The target is ribosome biogenesis GTPase A from the Terrabacteria group.

Target sequence: MNNENKTNINWYPGHMAKTKNEVKKIMPLIDVVFELIDARIPYSSKMRDIDDIIKNKFRVLVMTKKDLCDISVTNKWINYYENLGYKVVLTNLSSGDDYKDVLNATSEVINKINDIRKEKGLKPKEIKALVMGVPNVGKSTFINKLAHKKVASTGNKPGVTKSNTWLKTKYNMVILDTPGVLWPKMDDKLVAYNLAATGAIRLEVLPINDVAYHILECLNKYYPNKLKERYGLDKLTDDILSDYDIIKNKLNIKGEASFNNISKTIIDDVRMEYIKGITLDRNDN

Starting minibinder: DRDRDRERERRRRRYDKILDGLAKQYERLQRQFDEASGSDAEEIDEQIDKVIRKMMKILRALREL

In silico complex, binder last:
């Protein structure tokens, strides 16, 4: 068994970590959890560590960045999470048409909660929601789309919110604006590489050559046409230096570009959306 | 300054203990609510609301330390 999977690394210098116990303490306040994940990495971007404390709540899993993912592969992940009891929405938060699916799912969950109350002889209530997600998955955009007025910062500053406040939405629902950030567990190096490749964590603490090579391996195995179209490779070979020379020439990078500079470009191709239609997490078994 | 820091820590621990007790009370009430209907469910729902309001007060006080 490999010990590399046991290393815990703080991927967000200067941010306060929030523990599982701190999340558990606020759950009595919450009726529904909206968890935002990146559709290209639907396993890696999920905060699996807290599933046991949220499983008794209504759970909406919002897979963002629909326009960047491999829809057929991501649909298998949708089915997987639906079988675990999640309401799953695949969306592009920047698209007005896809935004409607978020609104419909929100209404559906509110109605389910209040139908259960009606069956018990109770009046409908104002629904209390928690929104969570790794950085850069669109959490602030999601909150602002639901909000009655624009109140959420687009740049998340974990631990700087000085009060727990309820943010009014267009529905009979409020969103808890709680301080702190939930950190995914990165026990698996491949999870960390996927988070880095898609921009959810910073590159400064990872071996960038390993992240870039992970991207190339995924393209070689699952998207060989994209490997050829972008980088000029029919396949990866055992001669990495030769493969990198082909990539350098295809991208028209002049001069003596270092191995690190080419690796940075490969990662940036995913982050800057020059490579689209990929899903890096695979659930083939 | 050390005395202020020690007093702040004592108040934080006191608030955390109160919050833990409220969380246990919530769990007990939620189990009762799950089994109830009609007027019994309404009474338990009101008790849950009171516990939640107390928890919100404690969370606010913890933030202001």
């Amino acid at each position: 068994m490999n010990n590399e999977n046991k290393t815990n690394i703080n991927w967000y210098p200067g941010h306060m970590a929030k523990t599982k116990n701190e999340v558990k303490k606020i759950m009595p306040l919450i009726d529904v959890v909206f968890e935002l994940i990146d559709a290209r990495i639907p396993y890696s971007s999920k905060m699996r560590d807290i599933d046991d404390i949220i499983k008794n709540k209504f759970r909406v899993l919002v897979m963002t960045k629909k326009d960047l993912c491999d829809i057929s592969v991501t649909n298998k992940w949708i089915n997987y999470y639906e079988n675990l009891g999640y309401k799953v929405v695949l969306t592009n938060l920047s698209s007005g048409d896809d935004y409607k699916d978020v609104l419909n799912a929100t209404s559906e969950v509110i109605n389910k909660i209040n139908d259960i109350r009606k069956e018990k002889g109770l009046k409908p209530k104002e629904i209390k929601a928690l929104v969570m997600g790794v950085p850069n998955v669109g959490k602030s955009t999601f909150i602002n789309k639901l909000a009655h007025k624009k109140v959420a910062s687009t740049g998340n500053k974990p631990g700087v919110t000085k009060s727990n406040t309820w943010l009014k939405t267009k529905y009979n629902m409020v969103i808890l604006d709680t301080p702190g950030v939930l950190w995914p567990k990165m026990d698996d190096k491949l999870v960390a590489y996927n988070l880095a490749a898609t921009g959810a964590i910073r590159l400064e603490v990872l071996p960038i050559n390993d992240v870039a090579y992970h991207i190339l391996e995924c393209l070689n195995k699952y998207y060989p046409n994209k490997l050829k179209e972008r980088y000029g490779l029919d396949k990866l070979t055992d001669d990495i230096l030769s493969d990198y020379d082909i990539i350098k020439n295809k991208l028209n990078i002049k001069g003596e570009a270092s191995f690190n500079n080419i690796s940075k470009t490969i990662i940036d191709d995913v982050r800057m959306e020059y490579i689209k239609g990929i899903t890096l997490d695979r659930n083939d078994n | 300054d050390r005395d202020r820091d020690r007093e702040r820590e004592r108040r934080r621990r006191r608030y955390d203990k109160i919050l833990d007790g409220l969380a246990k009370q919530y769990e007990r009430l939620q189990r009762q609510f799950d089994e109830a209907s009609g007027s019994d469910a309404e009474e338990i729902d009101e008790q849950i609301d009171k516990v939640i309001r107390k928890m919100m007060k404690i969370l606010r006080a913890l933030r202001e330390l």

All structures and binding outcomes here are computed predictions, with no laboratory measurement behind them.

## Mutant 1: D3G

Binder residue D3, at the start of the first helix, has no lasting contact with the target. What happens when D3G removes its side chain?

Prediction: Binding stays about the same, and the starting design remains the running best. G3 makes no lasting contact either, so there is probably little to gain or lose here.

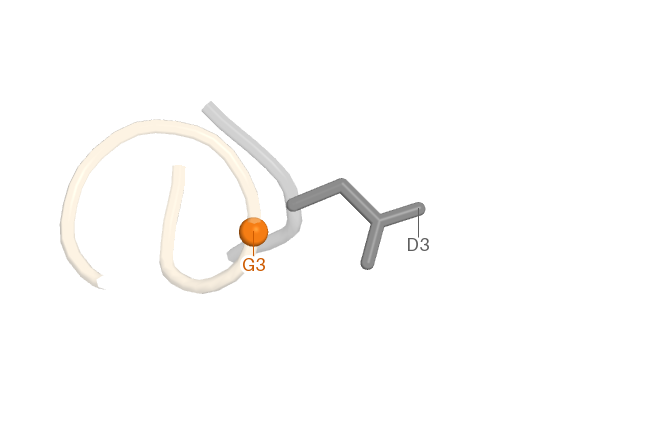
D3G, with the old binder laid onto the new pose, the old side chain gray and the new residue orange; target residues, blue in close-ups, are too distant to be drawn here. Each close-up shows one of several predicted models, with close polar atoms joined by dashes; the discussion ignores those that don't recur across predictions.

## Mutant 2: F33W

In the binder's first helix, F33 rests against target K120 and L122 and forms a backbone hydrogen bond with K120. What does the larger ring system of F33W do?

Prediction: The change is predicted to strengthen binding, and this mutant becomes the running best. W33 keeps those contacts and also reaches target I116, while binder A41 now meets L122. The broader ring probably covers more of the nonpolar patch formed by I116, L122 and the carbon chain of K120.

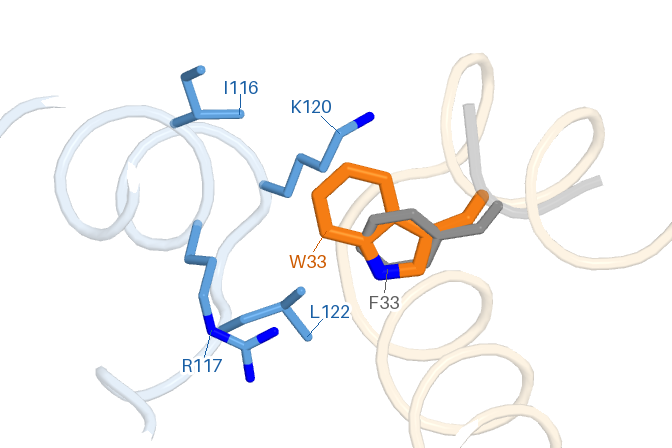
F33W with target I116, R117, K120 and L122.

## Mutant 3: M56V

M56, in the binder's second helix, lies against target L29 and W166. How does the shorter, branched side chain of M56V fare?

Prediction: No real difference in binding is expected, so M56 stays. Valine still touches L29 but no longer reaches W166, which suggests that the W166 contact adds little in this design.

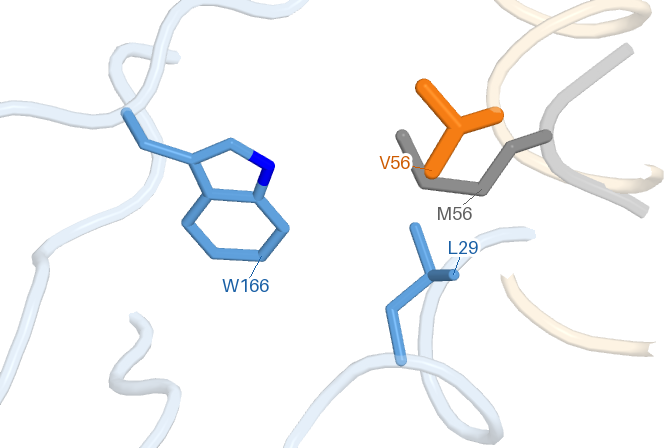
M56V with target L29 and W166.

## Mutant 4: E42D

Binder E42, early in the second helix, leans on target L122. E42D keeps the negative charge and shortens the side chain by a carbon. Does that matter?

Prediction: This substitution is predicted to weaken binding sharply and is dropped. The mutant cannot be placed reliably on the target, so its contacts offer no explanation. Aspartate has a shorter reach and is less suited to helices than glutamate, which might unsettle this end of the helix.

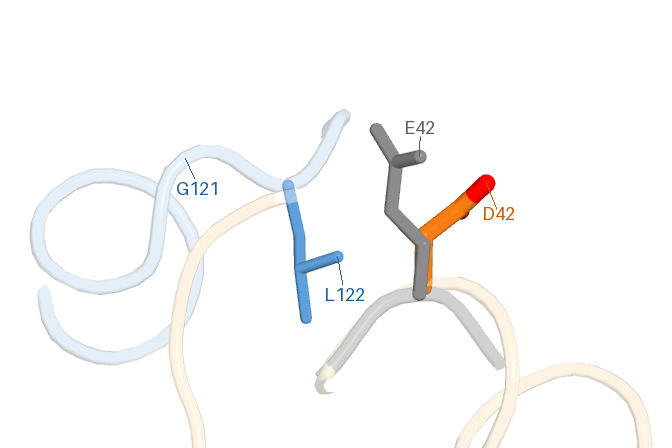
E42D with target G121 and L122.

## Mutant 5: D20E

D20 sits in the binder's first helix without any persistent target contact. What comes of lengthening it with D20E?

Prediction: Binding is essentially unchanged, and the running best keeps D20. The glutamate finds no regular partner either, so the length of this acidic side chain seems unimportant.

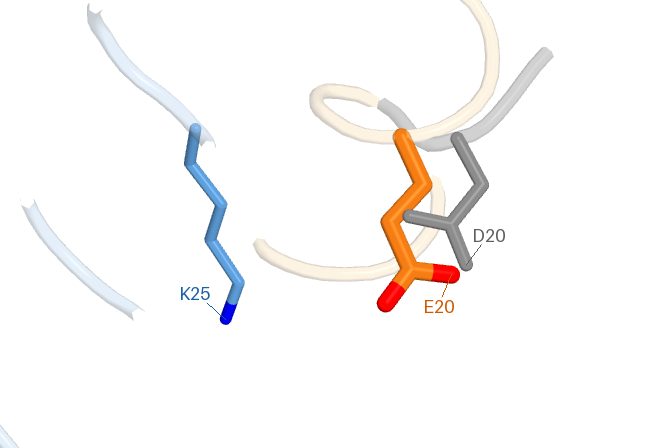
D20E with target K25.

## Mutant 6: G38N

G38 lies in the loop between the binder's helices, where its backbone hydrogen-bonds to the backbone of target K120. What follows when G38N gives it a side chain?

Prediction: G38N is predicted to weaken binding, so glycine is retained. N38 touches K120, but the backbone hydrogen bond is gone. Glycine adopts backbone shapes that are harder for other residues, and that freedom may let the loop line up with K120.

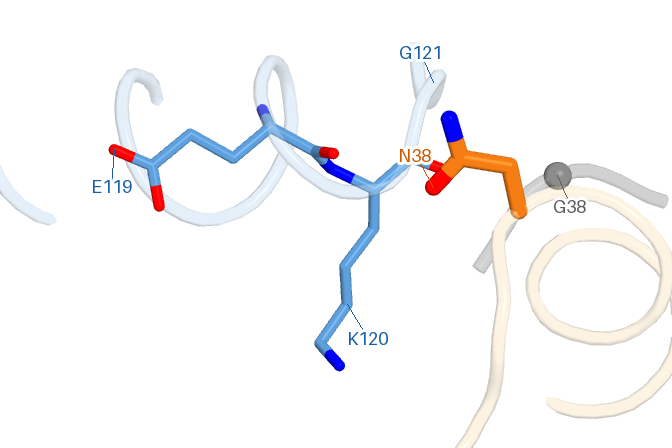
G38N with target E119, K120 and G121.

## Mutant 7: M55W

From the second helix, binder M55 sits against target P28. How does M55W, with its large aromatic group, affect the complex?

Prediction: Much weaker binding is predicted, and the change is discarded. No dependable arrangement of the complex emerges, leaving the cause uncertain. A rigid tryptophan may be too bulky for a space that flexible methionine can adapt to.

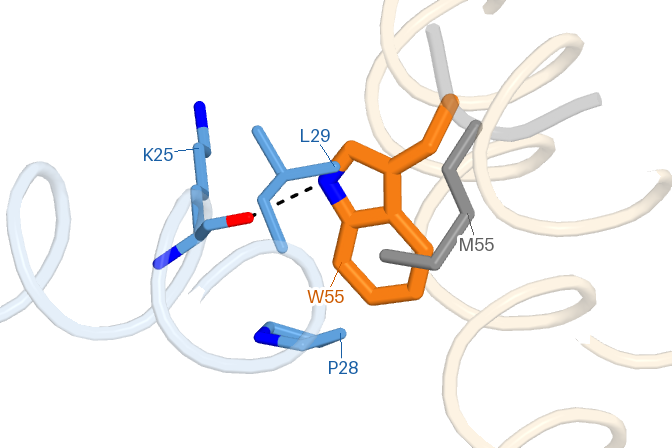
M55W with target K25, P28 and L29.

## Mutant 8: L19A

L19, in the binder's first helix, contacts target K25. What is the effect of trimming it to a methyl group with L19A?

Prediction: The mutant is expected to bind about as well as the running best, which keeps L19. Alanine still touches K25. Elsewhere, binder A41 parts from target L122 and binder M55 from target P28, so neither contact appears essential.

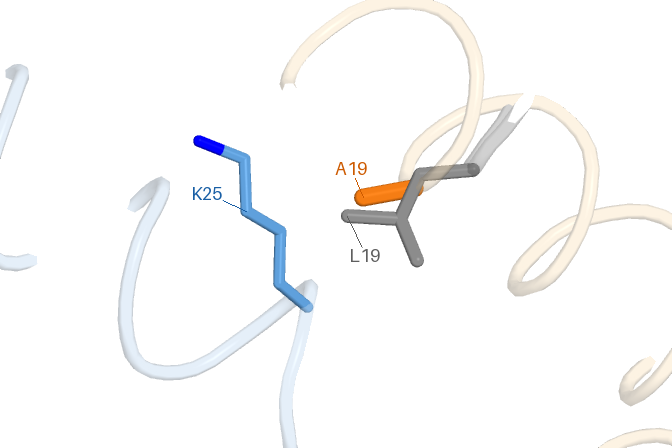
L19A with target K25.

## Mutant 9: I52Q

Binder I52, in the second helix, makes a nonpolar contact with target L29. What happens when I52Q puts a polar amide here?

Prediction: Glutamine is predicted to strengthen binding, making F33W+I52Q the running best. Q52 stays against L29 and adds a hydrogen bond to the backbone of target P28. Farther along, binder R63 gains one to the backbone of target D177. Glutamine probably suits the site because its carbon chain can lie beside the leucine while its amide satisfies an exposed backbone group.

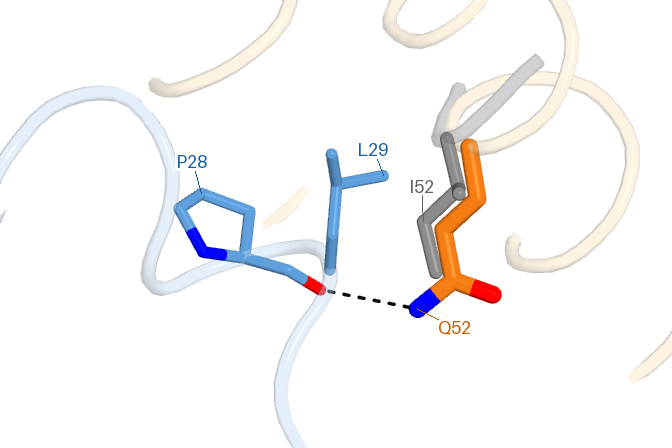
I52Q with target P28 and L29.

## Mutant 10: Y26H

Y26, in the binder's first helix, rests on target P28 and hydrogen-bonds to target K57. How does the smaller ring of Y26H compare?

Prediction: Binding holds roughly level, and Y26 is kept. Histidine remains against P28 and hydrogen-bonds to its backbone, with no bond to K57. The ring's contact with the proline, common to both residues, may matter more than the choice of polar partner.

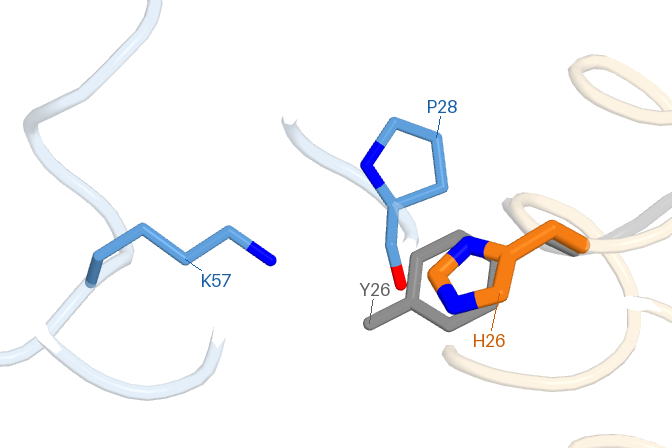
Y26H with target P28 and K57.

## Mutant 11: Q52A

Binder Q52 lies against target L29 and hydrogen-bonds to the P28 backbone. What does cutting it back with Q52A do?

Prediction: Alanine is predicted to weaken binding greatly, so Q52 stays. A52 only grazes L29 and has no side-chain group to bond with P28. Binder Y26 picks up a hydrogen bond to the P28 backbone, but this apparently cannot make up for losing both the amide and the close fit at position 52.

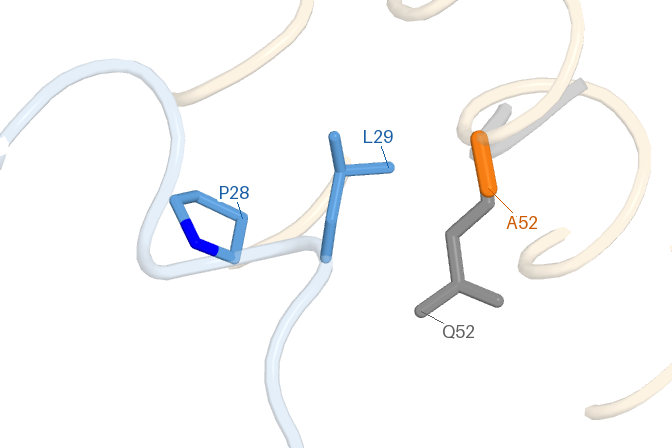
Q52A with target P28 and L29.

## Mutant 12: S37D

S37, in the binder's loop, only brushes target K120. What results from placing a negative charge near that lysine with S37D?

Prediction: There is no appreciable change in binding, and S37D is not carried forward. The aspartate also just skims K120, forming no salt bridge. Elsewhere, binder M56 trades target L29 for N164, binder R63 moves its hydrogen bond from the backbone of target D177 to that of K162, and binder E42 loses target L122. These contacts seem able to shift at little net cost.

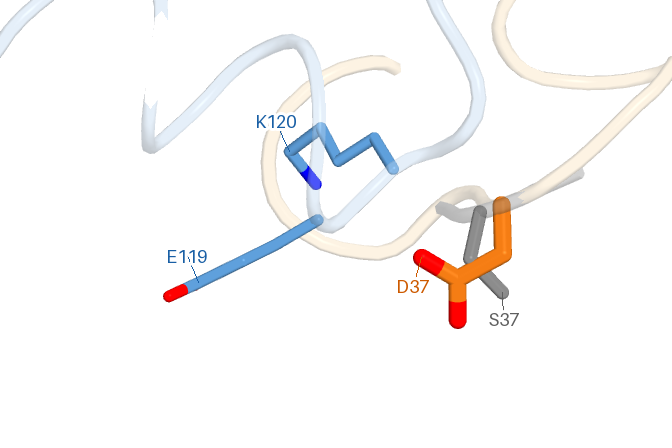
S37D with target E119 and K120.

## Mutant 13: Y26F

Binder Y26 meets target P28 with its ring and K57 through a hydrogen bond. What happens when Y26F removes the hydroxyl?

Prediction: Binding comes out much the same, leaving the running best as it is. F26 keeps the P28 contact and loses the K57 bond, which again looks dispensable. Binder E42 also leaves target L122, and binder R63 loses its bond to the target's D177 backbone. This suggests that the R63 bond is not the main benefit of I52Q, and that losing L122 alone cannot explain E42D.

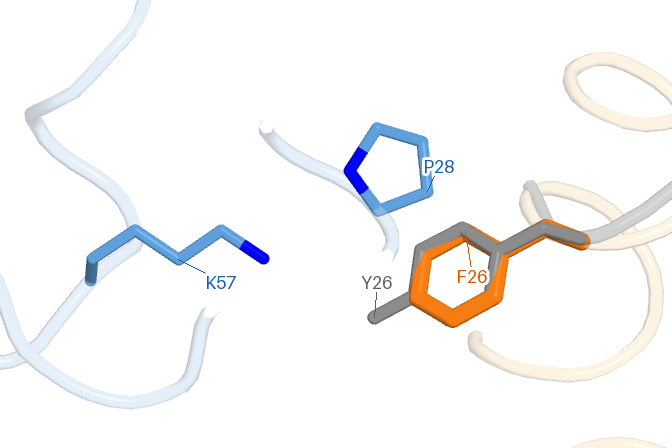
Y26F with target P28 and K57.

## Mutant 14: L19W

The running best has binder L19 against target K25. How does a much larger side chain, L19W, fare there?

Prediction: The change is predicted neither to strengthen nor to weaken binding noticeably, and leucine remains. W19 lies along K25 and adds a hydrogen bond to its backbone. The position evidently has room for bulk, and an added hydrogen bond need not bring a gain.

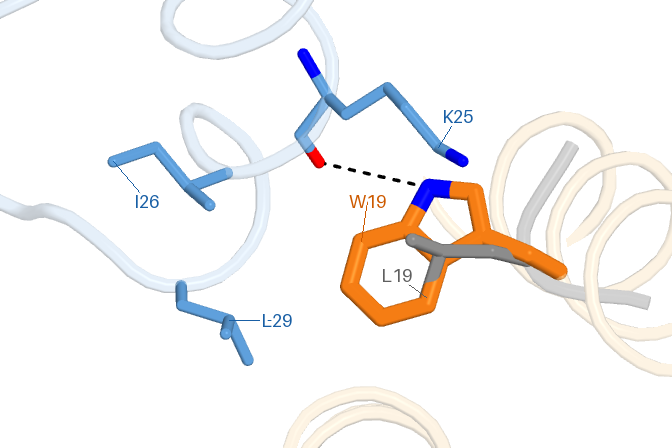
L19W with target K25, I26 and L29.

## Mutant 15: Q52M

Binder Q52 combines contact with target L29 and a hydrogen bond to the P28 backbone. What does Q52M, similar in length but nonpolar, do?

Prediction: Methionine is predicted to weaken binding severely and is not adopted. M52 still lies against L29, but the hydrogen bond is lost. Since isoleucine, alanine and methionine all trail glutamine, the amide is the likely advantage, although the contacts do not fully explain why the loss with methionine is so large.

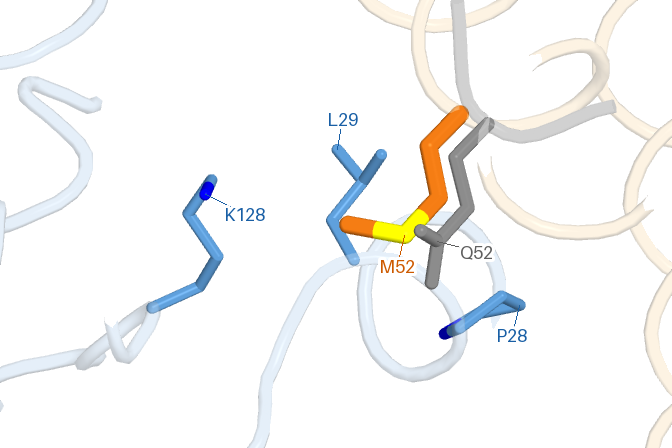
Q52M with target P28, L29 and K128.

## Mutant 16: L19V

Binder L19 touches target K25 from the first helix. What is the effect of L19V, which is shorter and branches nearer the backbone?

Prediction: Valine leaves binding about where it is, so the running best stands. V19 maintains the K25 contact, while binder W33 gains target R117 and binder M55 loses target L29. With alanine, valine, leucine and tryptophan all comparable, size appears to matter little here.

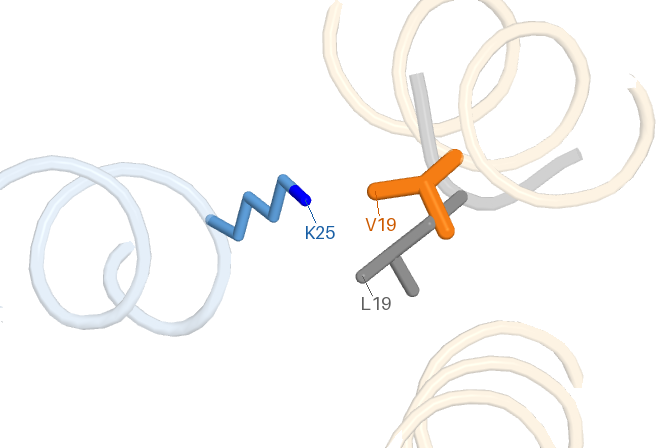
L19V with target K25.

## The final design

The best design overall is F33W+I52Q. It is predicted to bind far more strongly than the starting design, and its interface is modelled with confidence.

Final sequence: DRDRDRERERRRRRYDKILDGLAKQYERLQRQWDEASGSDAEEIDEQIDKVQRKMMKILRALREL

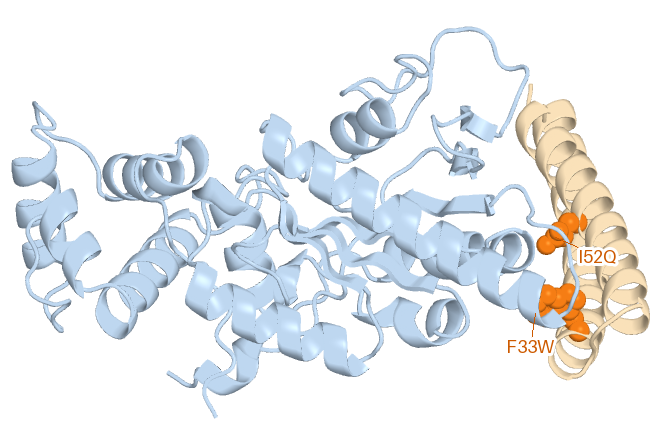
The whole final complex, with the target pale blue, the binder pale orange and the changed side chains, W33 and Q52, as orange spheres.

## What this target wants

Around target I116, K120 and L122, the predictions favor a broad aromatic side chain at binder position 33, with tryptophan ahead of phenylalanine. Binder residues 33, 34, 36 and 38 hold K120 through backbone hydrogen bonds, and glycine is preferred to asparagine at 38. Glutamate is strongly preferred to aspartate at 42, for reasons that remain unclear. Binder D45 forms a salt bridge with target R117, though no mutant tests its value.

Around target P28 and L29, the predictions favor glutamine at binder position 52, which can both touch the leucine and hydrogen-bond to the proline's backbone. Flexible methionine suits position 55, and each ring tried at 26 is acceptable. The final model also has binder D16 paired with target K25, binder L59 against target I26, and binder R63 paired with target D177, but none of these binder residues is varied.

Binder positions 3, 19, 20, 37 and 56 tolerate the changes tried without a predicted gain. The predictions argue against a nonpolar replacement for Q52, tryptophan at 55, aspartate at 42 and asparagine in place of the loop's G38.